Scientist: The target is a periplasmic heavy metal sensor from Mesonia: MKSIISLLLIGFLTINIQAQEVLASEVTPQIEQQVENEVKILKNKLALTGKQESLIRLKLKNFGVKEQEIIKSSLQPEEKKKAVMALKQNEVLEMRNILTDAQYNQYVSMMLEKK

The starting nanobody, numbered sequentially along its chain, is: QVQLVESGGGLVQAGGSLRLSCAASGRTSGIFFLGWFRQAQGKEREFVATIFPITGITYYTNSVKGRFTISRDDATNTVYLQMNSLKPEDTAIYYCAARAFMFNFGPDPLDQDTYWGQGTQVTVSS

Predicted starting complex, target first:
């Protein structure tokens, strides 16, 4: 009796590896430009280290790809708006894992005070 | 456009409590971010607390953590700031702020600016 279970396990591993590769390959020039613009602002305002900068760049690329997937989806316009709002709130939360407490305080303040 | 109206400020002795309210009206469906700032006389406006409406995630500046609690009533589009154990250094004008959401790659943001209320004075006497 061959291995429906083995195929499923291979499929799960393949999906995880493929998800990373798909995200990298789906980074468009528009996403790259937006991410670089945002990273430059954050680097200057928060005095990011090189390590923080690299981690934030990767994270913002991944969120950009996810935002485009939602925009391209068949969801209704109001559901797209809600999904992207939730995605952005998760982005802000994940920055806590990269930034110091002082940097994060300033980051949240910047997000609210933009004109 | 979004209108924000603060209330609940006043004069209170140190150690006392106040509850601020911020009622949001108008085109509120796209509000991404709600929070409180304060500005003491002669100082720059500073961030106090925020709540994200969809996830319910809250964040506080360190000087108020453990003393202030932000909450939201979705049914009335009202955000509250419960301020306990008040200190004279909490004396300031408190402003409600709302930021509308904007797609990075979409064509139709509700609004690109931050909306501010008129402010409500909180005075903590020693």

Colleague: All structures and outcomes here are computed predictions, and none is confirmed by experiment.

Scientist: The first mutant combines I31L and Y59F. Binder I31 grazes target M85, while Y59 in CDR2 rests against target Y104, N105 and V108. What happens?

Colleague: Predicted affinity falls, so the start remains the incumbent. L31 still grazes M85, and F59 trades N105 for target R96. Binder R45 loses its salt bridge to target E113, and binder T61 its hydrogen bond to N105, which may explain the cost.

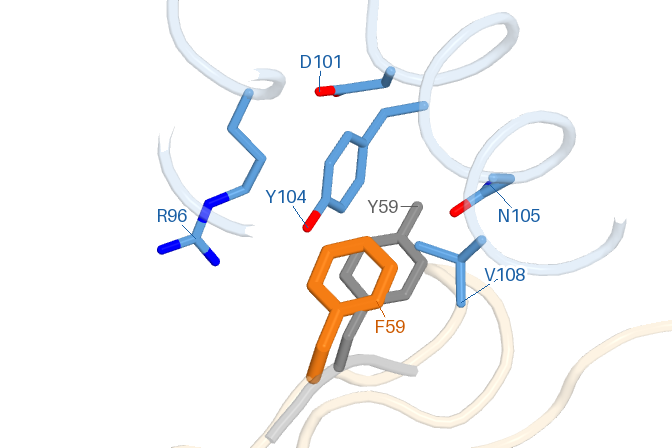
Y59F, old side chain gray and new orange, with target R96, Y104, N105 and V108 in blue. Each close-up shows one of several predicted models, with close polar atoms joined by dashes; the text counts only contacts that most of the models share.

Scientist: What about A97M, at a CDR3 alanine with no consistent target contact?

Colleague: That brings a large predicted loss, and the binder can no longer be placed reliably. Methionine may be too long for the space.

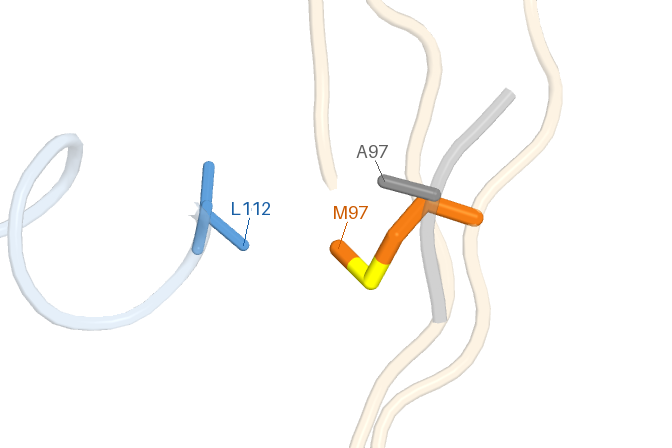
A97M beside target L112.

Scientist: Take F32Y with G35Y in CDR1. F32 touches target K88 and Q89, hydrogen bonding to Q89 through its backbone, and G35 just reaches target L112.

Colleague: Predicted affinity falls steeply, leaving no trustworthy arrangement. Crowding by either tyrosine is plausible, but their effects can't be separated.

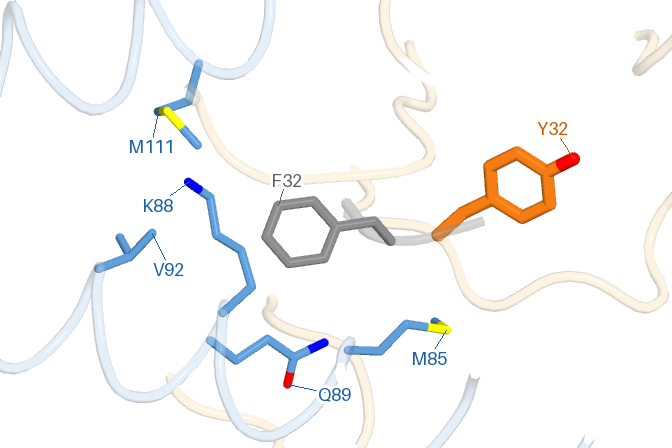
F32Y laid onto the earlier pose, near target M85, K88 and Q89.

Scientist: And N104R? This CDR3 asparagine makes a backbone hydrogen bond to target E67.

Colleague: Predicted affinity holds level, and the incumbent stays. Arginine keeps that bond, touches target Q34 and forms salt bridges with target E38, E67 and E91. Repulsion from nearby target K88, or the cost of stripping water from charges, may cancel the benefit.

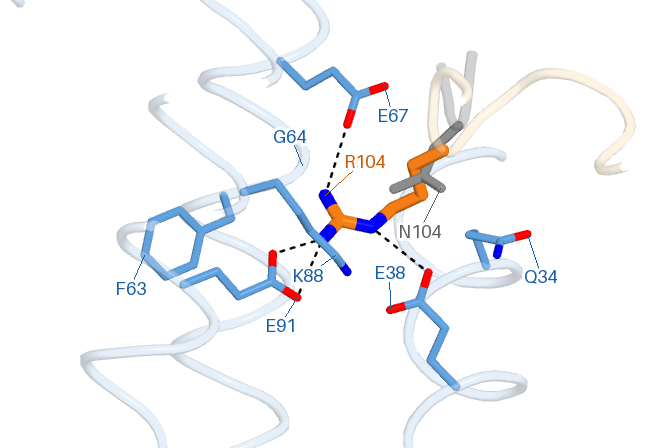
N104R among target E38, E67, K88 and E91.

Scientist: How does Y59E with G106T fare? Y59 lies against target Y104, N105 and V108, and G106 in CDR3 brushes target I71.

Colleague: The predicted loss is large, with no dependable complex to inspect. Glutamate puts a charge where a ring lay, and threonine could restrict the loop, so either might be responsible.

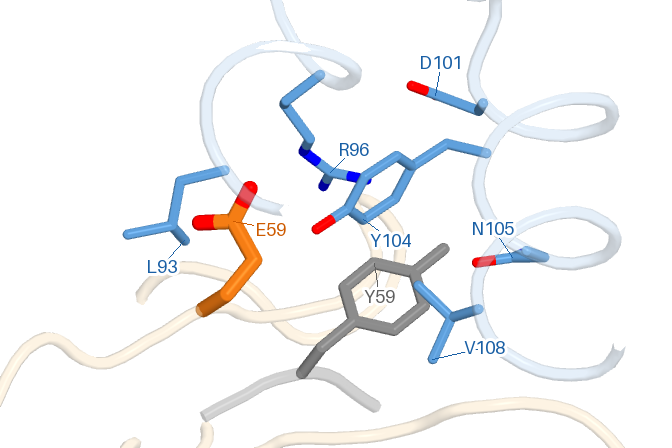
Y59E with target R96, D101, Y104, N105 and V108.

Scientist: A97V and F103M both sit in CDR3. A97 has no regular partner, while F103 meets target I71, K80, K81 and V84.

Colleague: There is essentially no predicted change, and neither is kept. V97 reaches target L112, while M103 retains only K81 and V84. Binder R99 also gains a hydrogen bond to the target's K114 backbone, so gains and losses may balance.

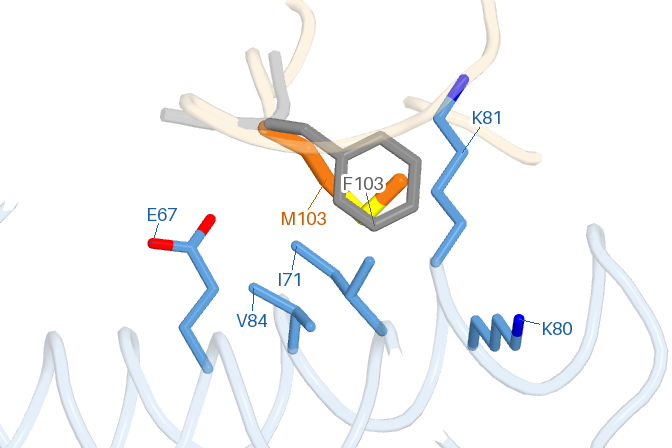
F103M near target I71, K80, K81 and V84.

Scientist: What does F32A do? It removes the ring lying against target K88 and Q89.

Colleague: Predicted affinity rises, and this mutant becomes the incumbent. A32 keeps the backbone bond to Q89 and touches target M85, while binder F33 now reaches K88. The backbone seems to be what matters here, and a smaller side chain may let its neighbour settle in.

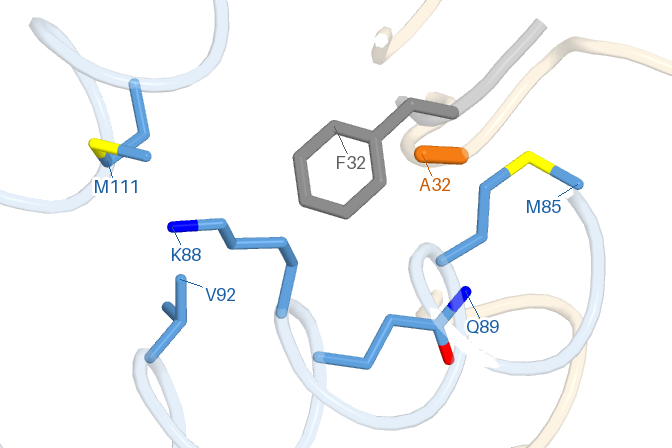
F32A beside target M85, K88 and Q89.

Scientist: On that background, consider R99Y in CDR3. The arginine contacts target L112 and K114, close to the lysine's like charge.

Colleague: A large predicted loss rules it out. Tyrosine keeps both contacts and adds target M111, so the local picture doesn't explain it. Farther away, binder R45 loses its salt bridge to target E113 and binder F47 leaves target S109, which may contribute.

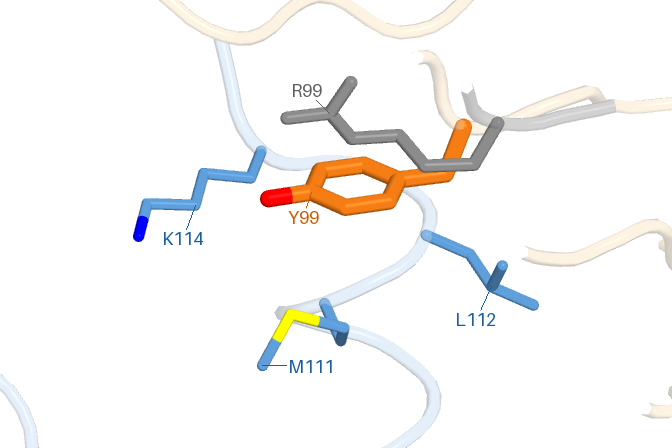
R99Y with target M111, L112 and K114.

Scientist: Suppose I57F comes with N104R. I57 in CDR2 touches target L93, and N104 contacts and hydrogen bonds to target E67.

Colleague: The pair gives a predicted gain, and both join F32A in the incumbent. F57 spans target L93, R96 and Y104, while R104 keeps the backbone bond and forms salt bridges with target E38 and E91. N104R alone was neutral, hinting that the ring's wider reach helps, but that was before F32A, so the credit stays with the pair.

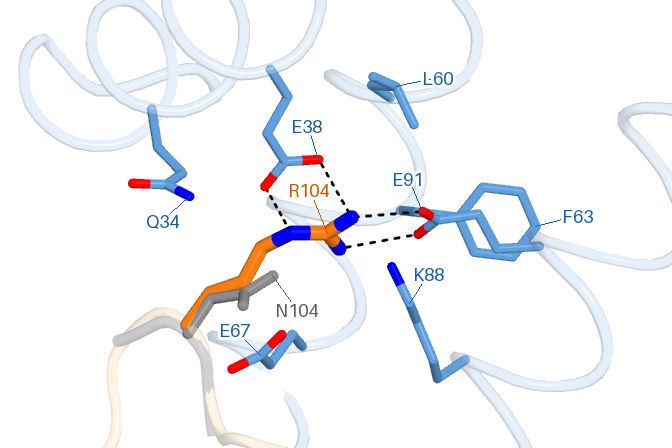
N104R surrounded by target E38, E67, K88 and E91.

Scientist: What of T50N with T55I in CDR2? T50 rests on target V108, and T55 hydrogen bonds to target Q89 through both backbone and side chain.

Colleague: Predicted affinity falls far below the incumbent's. N50 leaves V108 and only skims target Y104. I55 touches target Q89, N90 and L93, but lacks the hydroxyl for the side-chain bond. Either loss could matter, as could binder F57 slipping off target R96 and Y104.

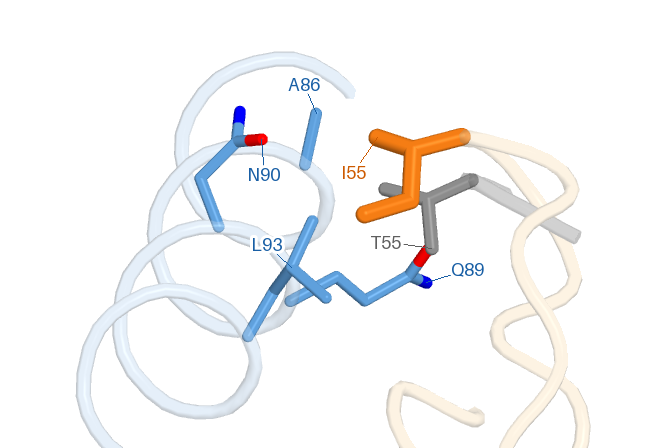
T55I near target A86, Q89, N90 and L93.

Scientist: And F52H alone? That CDR2 ring sits against target Q89 and V92.

Colleague: It causes a large predicted loss, and the binder's placement becomes uncertain. Histidine is smaller and more polar, probably a poor cover for the valine's hydrophobic surface.

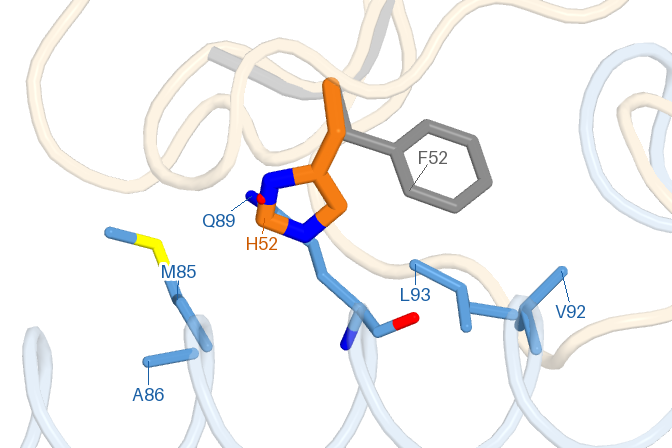
F52H laid onto the earlier pose, with target Q89, V92 and L93.

Scientist: Now pair F33V in CDR1 with F101W in CDR3. F33 contacts target K88, Q89 and V92, and F101 contacts target V84 and M85.

Colleague: Against the incumbent, predicted affinity falls. V33 touches target L112 instead, while W101 shifts to target K88, V92 and M111. Tryptophan seems to fill the space F33 vacates, at the price of leaving its own hydrophobic patch.

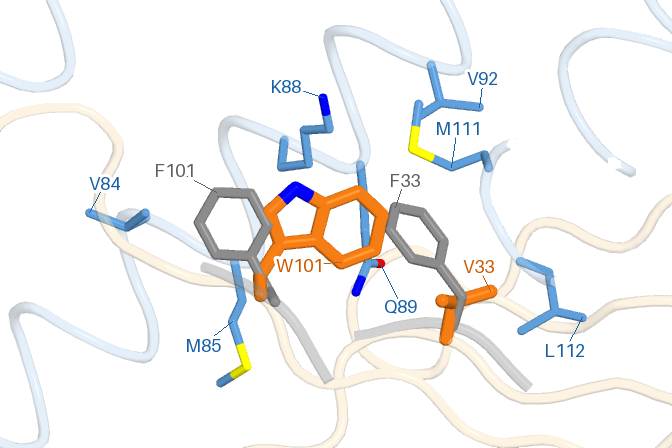
F101W and F33V with target V84, M85, K88, V92 and L112.

Scientist: Does D111E matter? This CDR3 aspartate forms a salt bridge with target K114.

Colleague: Predicted affinity is about unchanged, so aspartate stays. Glutamate makes no lasting target contact, suggesting that this bridge contributes little.

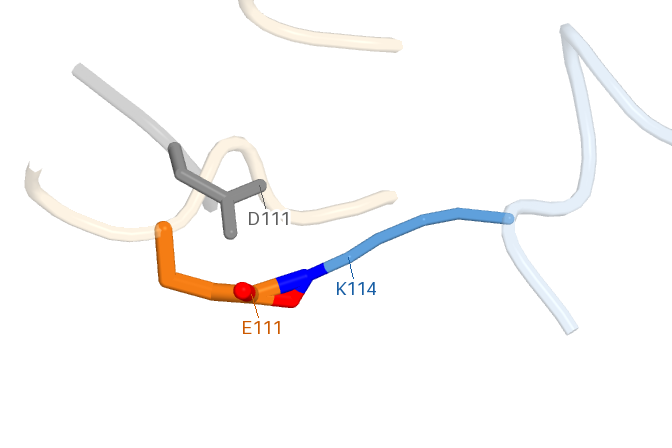
D111E and target K114.

Scientist: How about F52H with I54Y? F52 meets target Q89 and V92. I54, also in CDR2, touches target M85, A86 and Q89, with a backbone bond to Q89.

Colleague: The result is a large predicted loss, without a credible docking arrangement. F52H did that alone, so tyrosine offers no rescue, and its own effect is unknown.

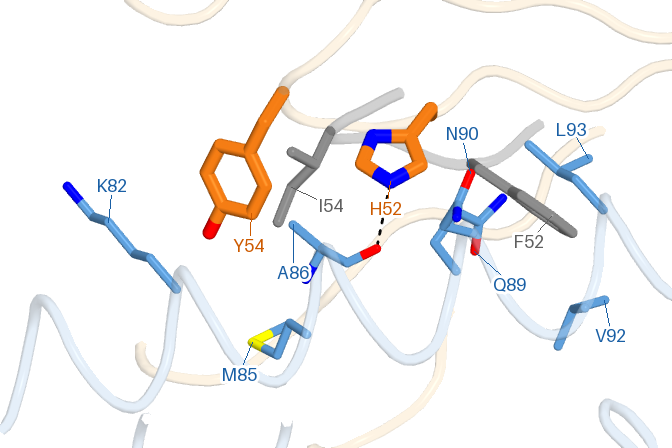
I54Y and F52H near target M85, A86, Q89 and V92.

Scientist: Consider G35I with F57W. G35 lightly brushes target L112, and F57 covers target L93, R96 and Y104.

Colleague: Predicted affinity falls sharply. I35 presses against L112, and W57 exchanges R96 for target V92. Binder F33 moves from target K88 and Q89 to L112, so added bulk from either replacement may displace a useful neighbour.

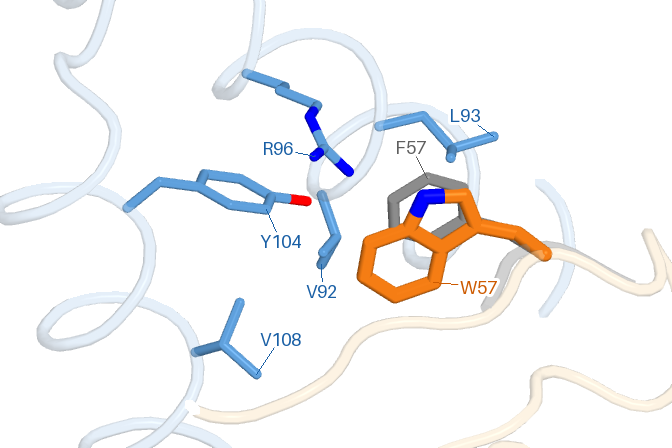
F57W among target V92, L93, R96 and Y104.

Scientist: And A32H with L34I in CDR1? A32 makes its backbone bond to target Q89, and L34 scarcely reaches target L112.

Colleague: That mutant shows a predicted loss. I34 remains marginal, while H32 keeps the bond and touches target M85 and K88. Binder F33 loses K88 and Q89, which fits a ring at position 32 competing with it, though L34I could contribute too.

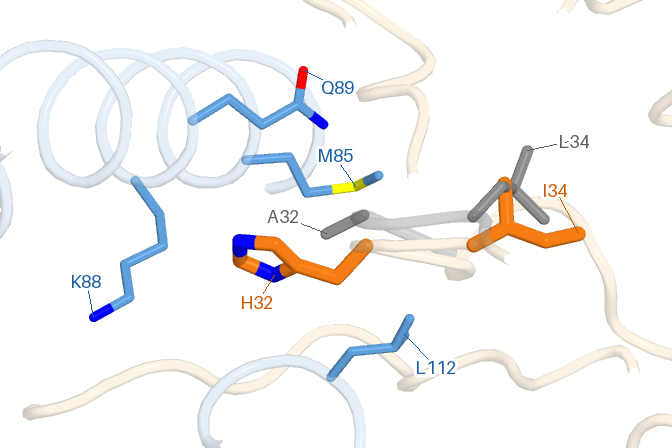
A32H and L34I with target M85, K88, Q89 and L112.

Scientist: Which design is best overall?

Colleague: The incumbent carrying F32A, I57F and N104R, with a large predicted gain over the start and a confidently modelled interface: QVQLVESGGGLVQAGGSLRLSCAASGRTSGIAFLGWFRQAQGKEREFVATIFPITGFTYYTNSVKGRFTISRDDATNTVYLQMNSLKPEDTAIYYCAARAFMFRFGPDPLDQDTYWGQGTQVTVSS

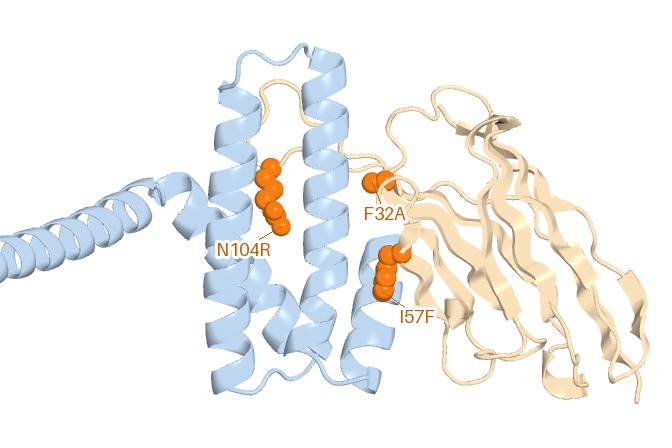
The final complex, target pale blue and binder pale orange, with the side chains changed by F32A, I57F and N104R as orange spheres.

Scientist: So what does this target want from a binder?

Colleague: The predictions favor hydrophobic, mostly aromatic side chains along its helices. Binder F33 and F52 cover target Q89 and V92, F57 covers target L93, R96 and Y104, and Y59 meets target Y104, N105 and V108. In CDR3, F101 lies on target V84 and M85, and F105 around target Q34 and E67, while framework F37 and F47 meet target L112.

They also favor keeping the hydrogen bonds to target Q89, from the binder backbone at 32, 54 and 55 and from the T55 hydroxyl, with a small side chain at 32. Arginine at binder 104 suits target E38 and E91, although salt bridges alone bring no clear predicted gain.

They argue against histidine at binder 52, methionine at 97 and tyrosine at 99. Bulk at 35 and replacing T55 or Y59 also look unfavorable, though only paired replacements support that. Added contacts are of doubtful value when neighbouring residues lose theirs.